Minibinder mutants against GlcNAc-PI de-N-acetylase

Target, GlcNAc-PI de-N-acetylase from Chloroflexota: MVILAHPDDESFPIGGTLAKVAAEDGEVMRVTATRGEAGIPGLSPDEAGRVRERELRAACDVLGVRQLCILGYRDGTLETVDTNTAADTLANLMRAFRPDVVITFSPDGISGHPDHVTVHRWAMTAFKRAWRAGWAERLYFIAPSEATAQGCGVPPSGEQVGGAVAYVDVGAHLVTKARAMQCHTSQNPPVQGDPAEAAAQLVCHEVFTRIWPADGPALEGDLFGDENADRRLRPEYTQEVLAACCT

Starting binder: LSNPFRLKSLEEAYKYLRHMVWIYLKDMKGMPFEEAAKRAAALVPGLTEEEVRKIMERVKKELLQ

None of these binders has been made or assayed; both the structures and the effects on binding are predictions.

1. The mutation is K15T, with the starting binder as the reference. K15, in binder helix 1, hydrogen-bonds to the backbone of target A200 and lies against target Q201 and V203. In the complex, K15T is predicted to reduce affinity, so the reference stays. The mutant cannot be placed reliably on the target, which leaves its contacts unknown. Threonine is probably too short to reach the backbone that lysine touches, and its branched side chain is less suited to a helix.

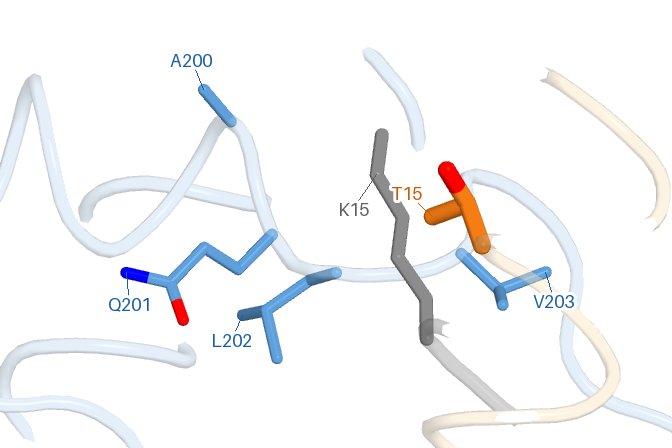
Binder K15T beside target A200, Q201, L202 and V203, with the old side chain in gray, the new one in orange and target residues in blue. The close-ups each come from a single predicted structure, whose polar contacts are dashed; only those that persist from model to model count as bonds in the text.

2. F5W changes the binder's N-terminal loop, where F5 rests on target P144 and V207 and makes a backbone hydrogen bond to target H205. Introduced into this binder, F5W is a predicted setback for binding, and the reference is unchanged. No dependable pose emerges. The larger indole ring may be hard to fit in this background, though there are no contacts to confirm it.

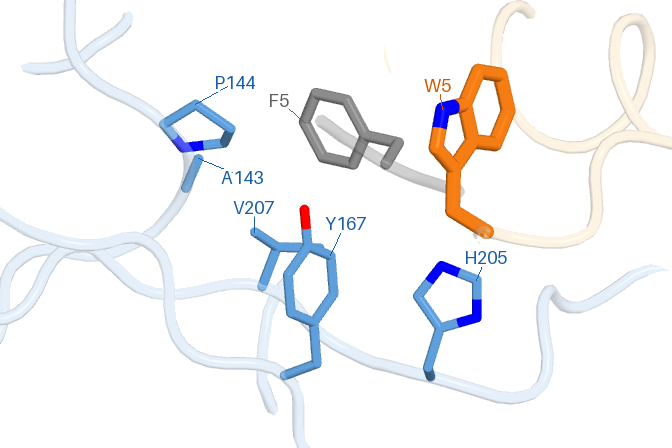
Binder F5W laid onto the earlier design's pose, near target P144, Y167, H205 and V207.

3. This mutant combines F5W with K29R. Binder F5 sits on target P144 and V207 as before, while K29, in the loop after binder helix 1, has no lasting target contact. In the prediction, the pair appears to improve binding, and the mutant becomes the reference. W5 keeps the packing on target P144 and V207, and R29 only grazes target G39 and P41. The pose shifts: binder P4 leaves target P144 and Y167 and replaces binder L1 on target V165, binder Y16 meets target V203, and binder H19 hydrogen-bonds to the backbone of target F12. Since F5W alone fares worse, K29R matters in this combination, perhaps through the altered pose. Its faint contacts do not explain how.

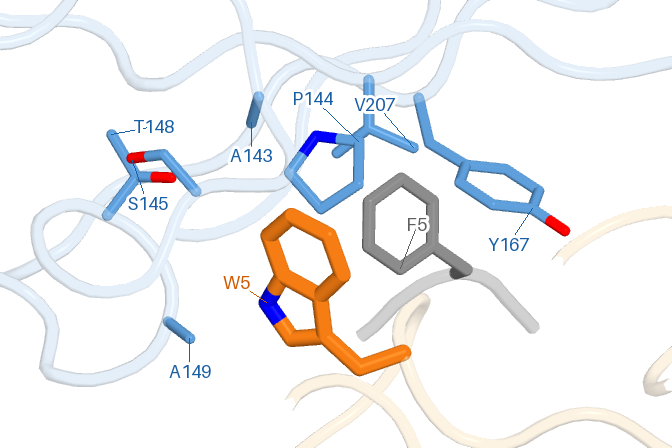
Binder F5W among target A143, P144, T148, Y167 and V207.

4. K26I replaces a lysine in binder helix 1 that lies against target D8 and forms a salt bridge with it. Taken alone, this mutant is expected to bind far less tightly than the reference, and it is dropped. Its placement on the target is uncertain. Isoleucine removes the positive charge and offers only hydrocarbon to an acidic patch, which is the likely cost.

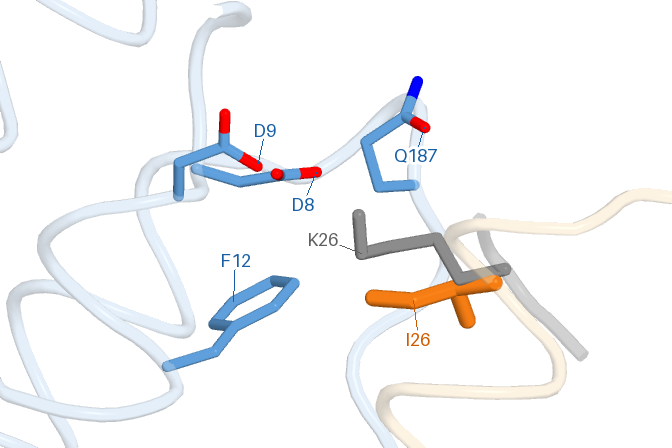
Binder K26I with target D8, D9, F12 and Q187.

5. K15R and Y16R change neighbors in binder helix 1. K15 holds the backbone of target A200 and touches target Q201, while Y16 rests on target V203. For this pair the computed binding verdict is unfavorable, and neither mutation is kept. R15 only skims target A200 through V203, and R16 hardly reaches V203. Binder R18 moves its hydrogen bond from the backbone of target P190 to that of Q201, while binder W5 loses target P144 and binder R39 loses target S111. The arginines seem to fit this stretch loosely, but their separate effects are unknown.

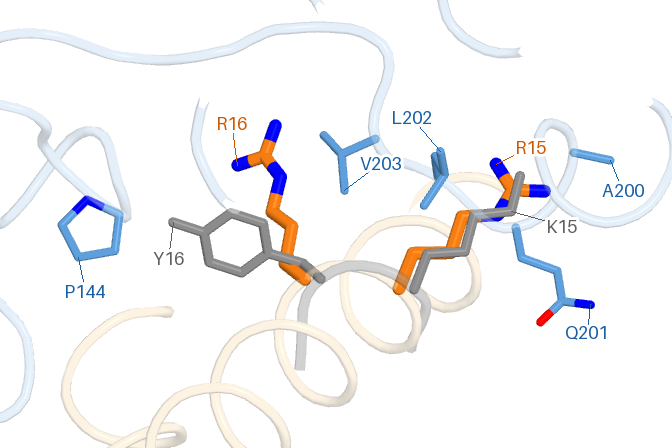
Binder K15R and Y16R with target P144, A200, Q201, L202 and V203.

6. Y24F and R39V are made together. Y24, in binder helix 1, leans on target S111, and R39, in binder helix 2, hydrogen-bonds to the backbone of that serine. For the complex, the double mutation is a strongly affinity-reducing change in the model, so the reference stands. There is no trustworthy pose to inspect. Both mutations remove polar groups near the same target loop, and valine may also weaken helix 2, but the loss cannot be assigned to either one.

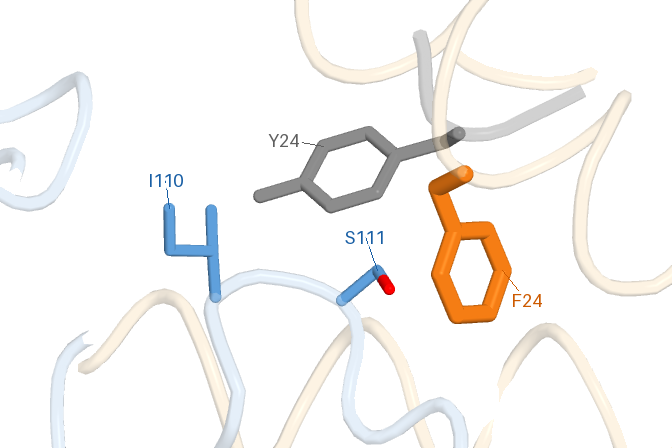
Binder Y24F next to target I110 and S111.

7. L1F alters the binder's first residue, which has no persistent target contact in the reference. Placed in this binder, L1F is a large predicted setback for binding and is discarded. The mutant has no well-defined position on the target. A bulkier ring might disturb how the N-terminal loop settles, but the contacts do not account for so large an effect.

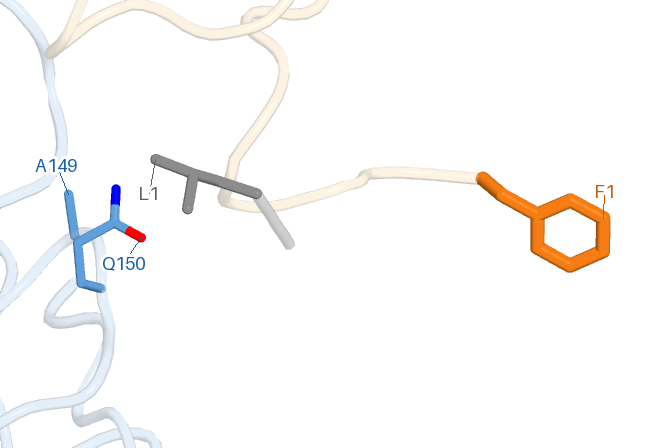
Binder L1F laid onto the earlier design's pose, near target A149 and Q150.

8. H19M falls in binder helix 1, where H19 touches target F12 and hydrogen-bonds to its backbone. H19M appears to improve modelled binding and is carried forward. M19 now lies against target M181. Binder P4 regains its backbone hydrogen bond to target Y167 and leaves target V165, and binder Y16 eases off target V203. A flexible, nonpolar side chain probably suits this hydrophobic patch well enough to outweigh the lost histidine hydrogen bond.

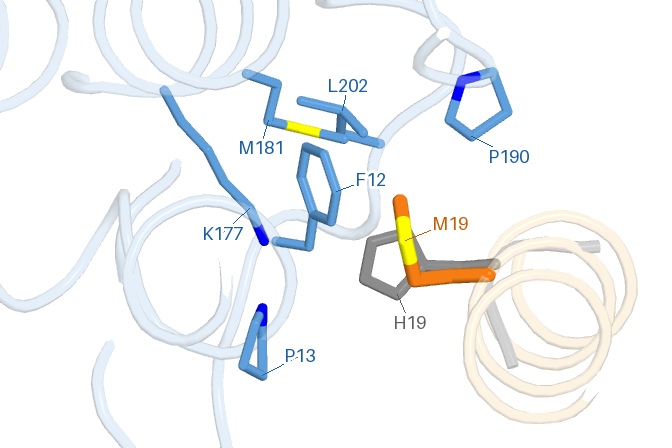
Binder H19M among target F12, M181, P190 and L202.

9. R39H changes binder helix 2, where R39 currently hydrogen-bonds to the backbone of target S111 and forms a salt bridge with target E146. By prediction, this mutant may well bind about as tightly as the reference, which keeps R39. H39 makes no stable target contact. Elsewhere, binder L1 meets target V165, binder W22 packs against target N188, and binder Y24 hydrogen-bonds to the backbone of target I110. Either these gains compensate, or the arginine's contacts may contribute little to begin with.

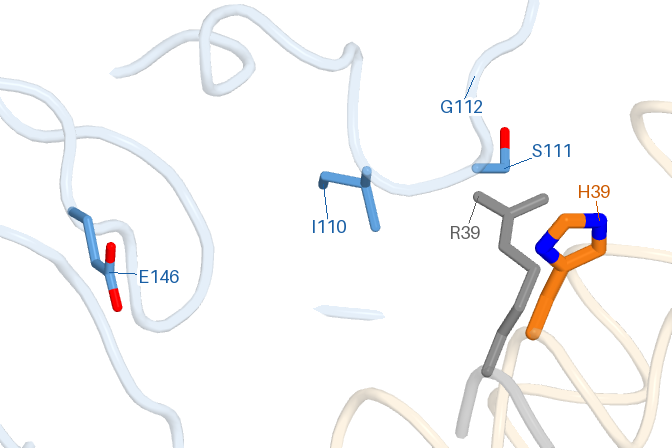
Binder R39H with target I110, S111, G112 and E146.

10. M28F sits in the loop after binder helix 1, where M28 lies across target S111, G112 and H113. Looking at M28F, the predicted binding verdict is favorable, and this mutant is the new reference. F28 covers target S111 and H113, and binder L1 picks up target V165. Binder D27 no longer sits close to the like charge of target D9, although it stops packing on target S111, and binder R39 loses its hydrogen bond there. A flat, rigid ring may seat better on this target loop, and the reduced repulsion could also help.

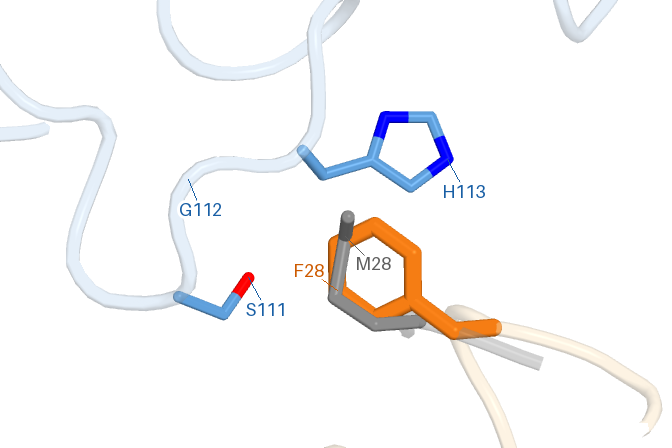
Binder M28F beside target S111, G112 and H113.

11. E12V replaces a glutamate in binder helix 1 that only brushes target V203 and H205. In the complex, E12V is computed to reduce affinity sharply, and it is not retained. V12 packs against target C152 and V203, and the pose shifts. Binder Y16 and L43 reach target T148 and S145, respectively, but binder L1 and P4 lose their hold on target V165, P144 and Y167. The new hydrophobic contact seems to draw the binder into a position that costs its N-terminal loop more than is gained.

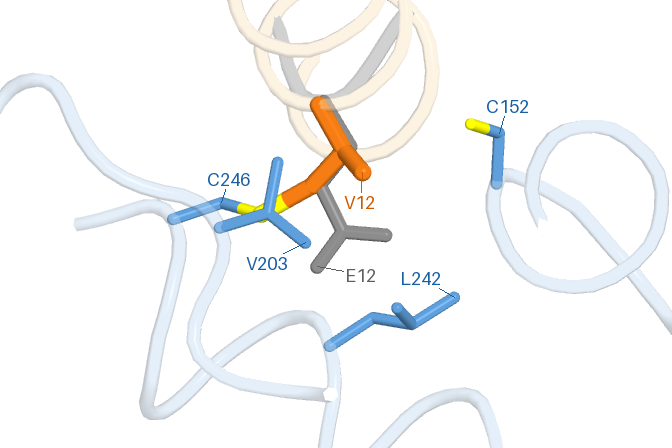
Binder E12V, with the old binder laid onto the new pose, near target C152, V203, L242 and C246.

12. F28Q puts an amide in place of the binder ring that rests on target S111 and H113. Introduced here, F28Q is a setback for predicted binding, so F28 stays. Q28 hydrogen-bonds to the backbone of target S111 but lacks the ring's packing. Binder D27 gains packing on target S111, as does binder M19 on target M181. The hydrogen bond probably cannot repay the lost nonpolar contact, since an amide must give up water to form it.

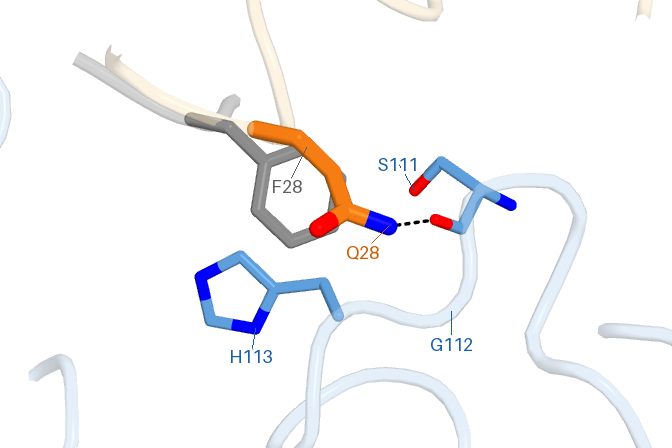
Binder F28Q beside target S111, G112 and H113.

13. Y16F removes the hydroxyl from a tyrosine in binder helix 1 that is only in glancing contact with target V203. Y16F appears to improve computed binding and joins the reference. F16 touches V203 just as lightly, while binder M19 gains packing on target M181 and P190. The contacts at position 16 do not explain the result, so the benefit may be indirect, through closer seating of the helix around M19.

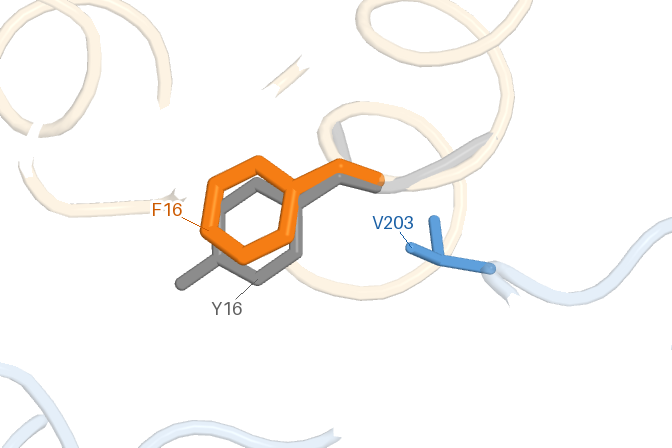
Binder Y16F next to target V203.

14. E12F and D27Q each remove an acid from binder helix 1. E12 lies at the edge of target V203 and H205, and D27 hydrogen-bonds to target S111 and rests on target H113. This double mutant is expected to bind far less tightly than the reference and is set aside. Q27 preserves the aspartate's contacts, while the binder's new F12 presses on target G151 and C152. The pose shifts, binder F16 meets target T148, and binder L1 and P4 lose target V165, P144 and Y167. The resemblance to E12V suggests that position 12 is responsible, although this mutant does not isolate it.

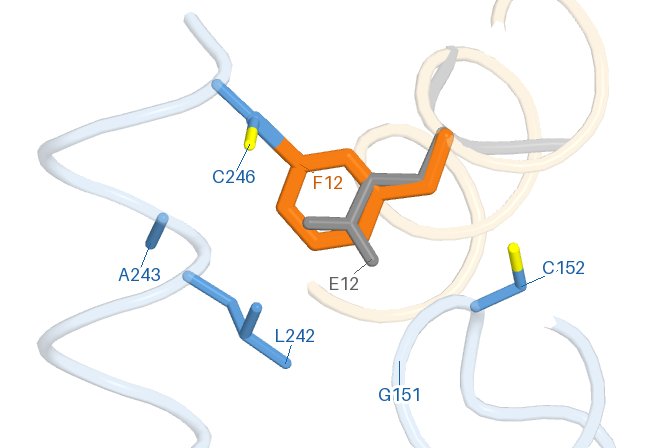
Binder E12F, with the old binder laid onto the new pose, near target G151, C152, L242 and C246.

15. D27R reverses the charge of the binder residue that hydrogen-bonds to target S111 and touches target H113. For D27R the modelled binding verdict is unfavorable, and D27 is kept. R27 stays on target H113 and forms salt bridges with target D8 and D9, but it loses the S111 bond and approaches the positive charge of target R52. Binder K26 loses its packing and salt bridge with target D8, and binder W22 loses its hydrogen bond to the backbone of target Q187. The arginine seems to compete with K26 for the acidic patch, so its salt bridges come at the expense of existing contacts.

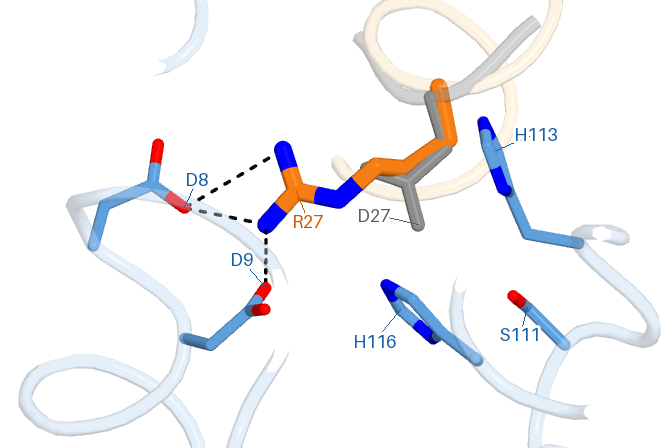
Binder D27R with target D8, D9, S111 and H113.

16. F28Q is now made in the reference carrying Y16F, where binder F28 still lies on target S111 and H113. In this complex, F28Q is predicted to reduce affinity greatly, and the reference holds. Q28 has no consistent target contact. Binder Y24, K26 and M31 gain contacts with target I110, Q187 and S111, respectively, but binder P4 and W5 come off target P144, and binder R6 loses its backbone hydrogen bond to target H205. Together with mutant 12, this suggests that the ring's packing helps seat the binder in a way glutamine cannot.

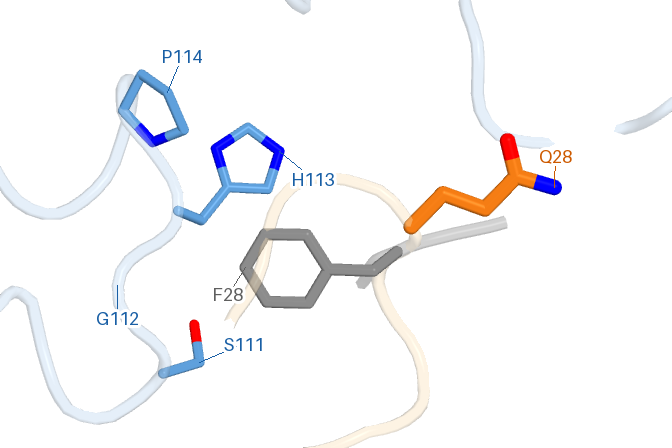
Binder F28Q with target S111, G112, H113 and P114.

The best design overall is mutant 13, which carries F5W, Y16F, H19M, M28F and K29R. It is predicted to bind far better than the starting binder, and its interface is modelled with confidence.

Final binder: LSNPWRLKSLEEAYKFLRMMVWIYLKDFRGMPFEEAAKRAAALVPGLTEEEVRKIMERVKKELLQ

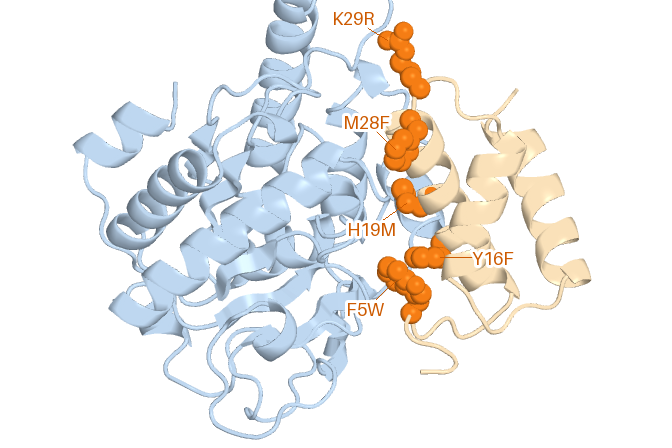
The whole final complex, with the target in pale blue, the binder in pale orange and the side chains that differ from the start as orange spheres.

The predictions favor a binder that engages this target with its N-terminal loop, helix 1 and the following loop all at once. In the N-terminal loop, binder P4 and an aromatic residue at position 5 cover target P144, and binder R6 pairs with target E220. Backbone hydrogen bonds tie this loop to target Y167 and H205. Tryptophan at position 5 is favored only in company with K29R.

Along binder helix 1, the favored arrangement has K15 reaching the backbone of target A200, R18 reaching that of target P190, and phenylalanine rather than tyrosine at 16. Nonpolar M19 fits against target F12, M181 and P190. Binder W22, never varied here, spans target F12 and Q187 through P190, and binder K26 supplies the positive charge for target D8. Against target S111 and H113, the models prefer binder D27 for hydrogen bonding and an aromatic ring at binder position 28 for packing. Binder position 39 tolerates histidine in place of arginine.

On the binder, the predictions disfavor threonine at 15, isoleucine at 26, a competing arginine at 27, glutamine at 28 and phenylalanine at 1, as well as the pairs K15R with Y16R and Y24F with R39V. They also argue against hydrophobic residues at binder position 12, where added local packing comes with a shifted pose and lost contacts in the N-terminal loop.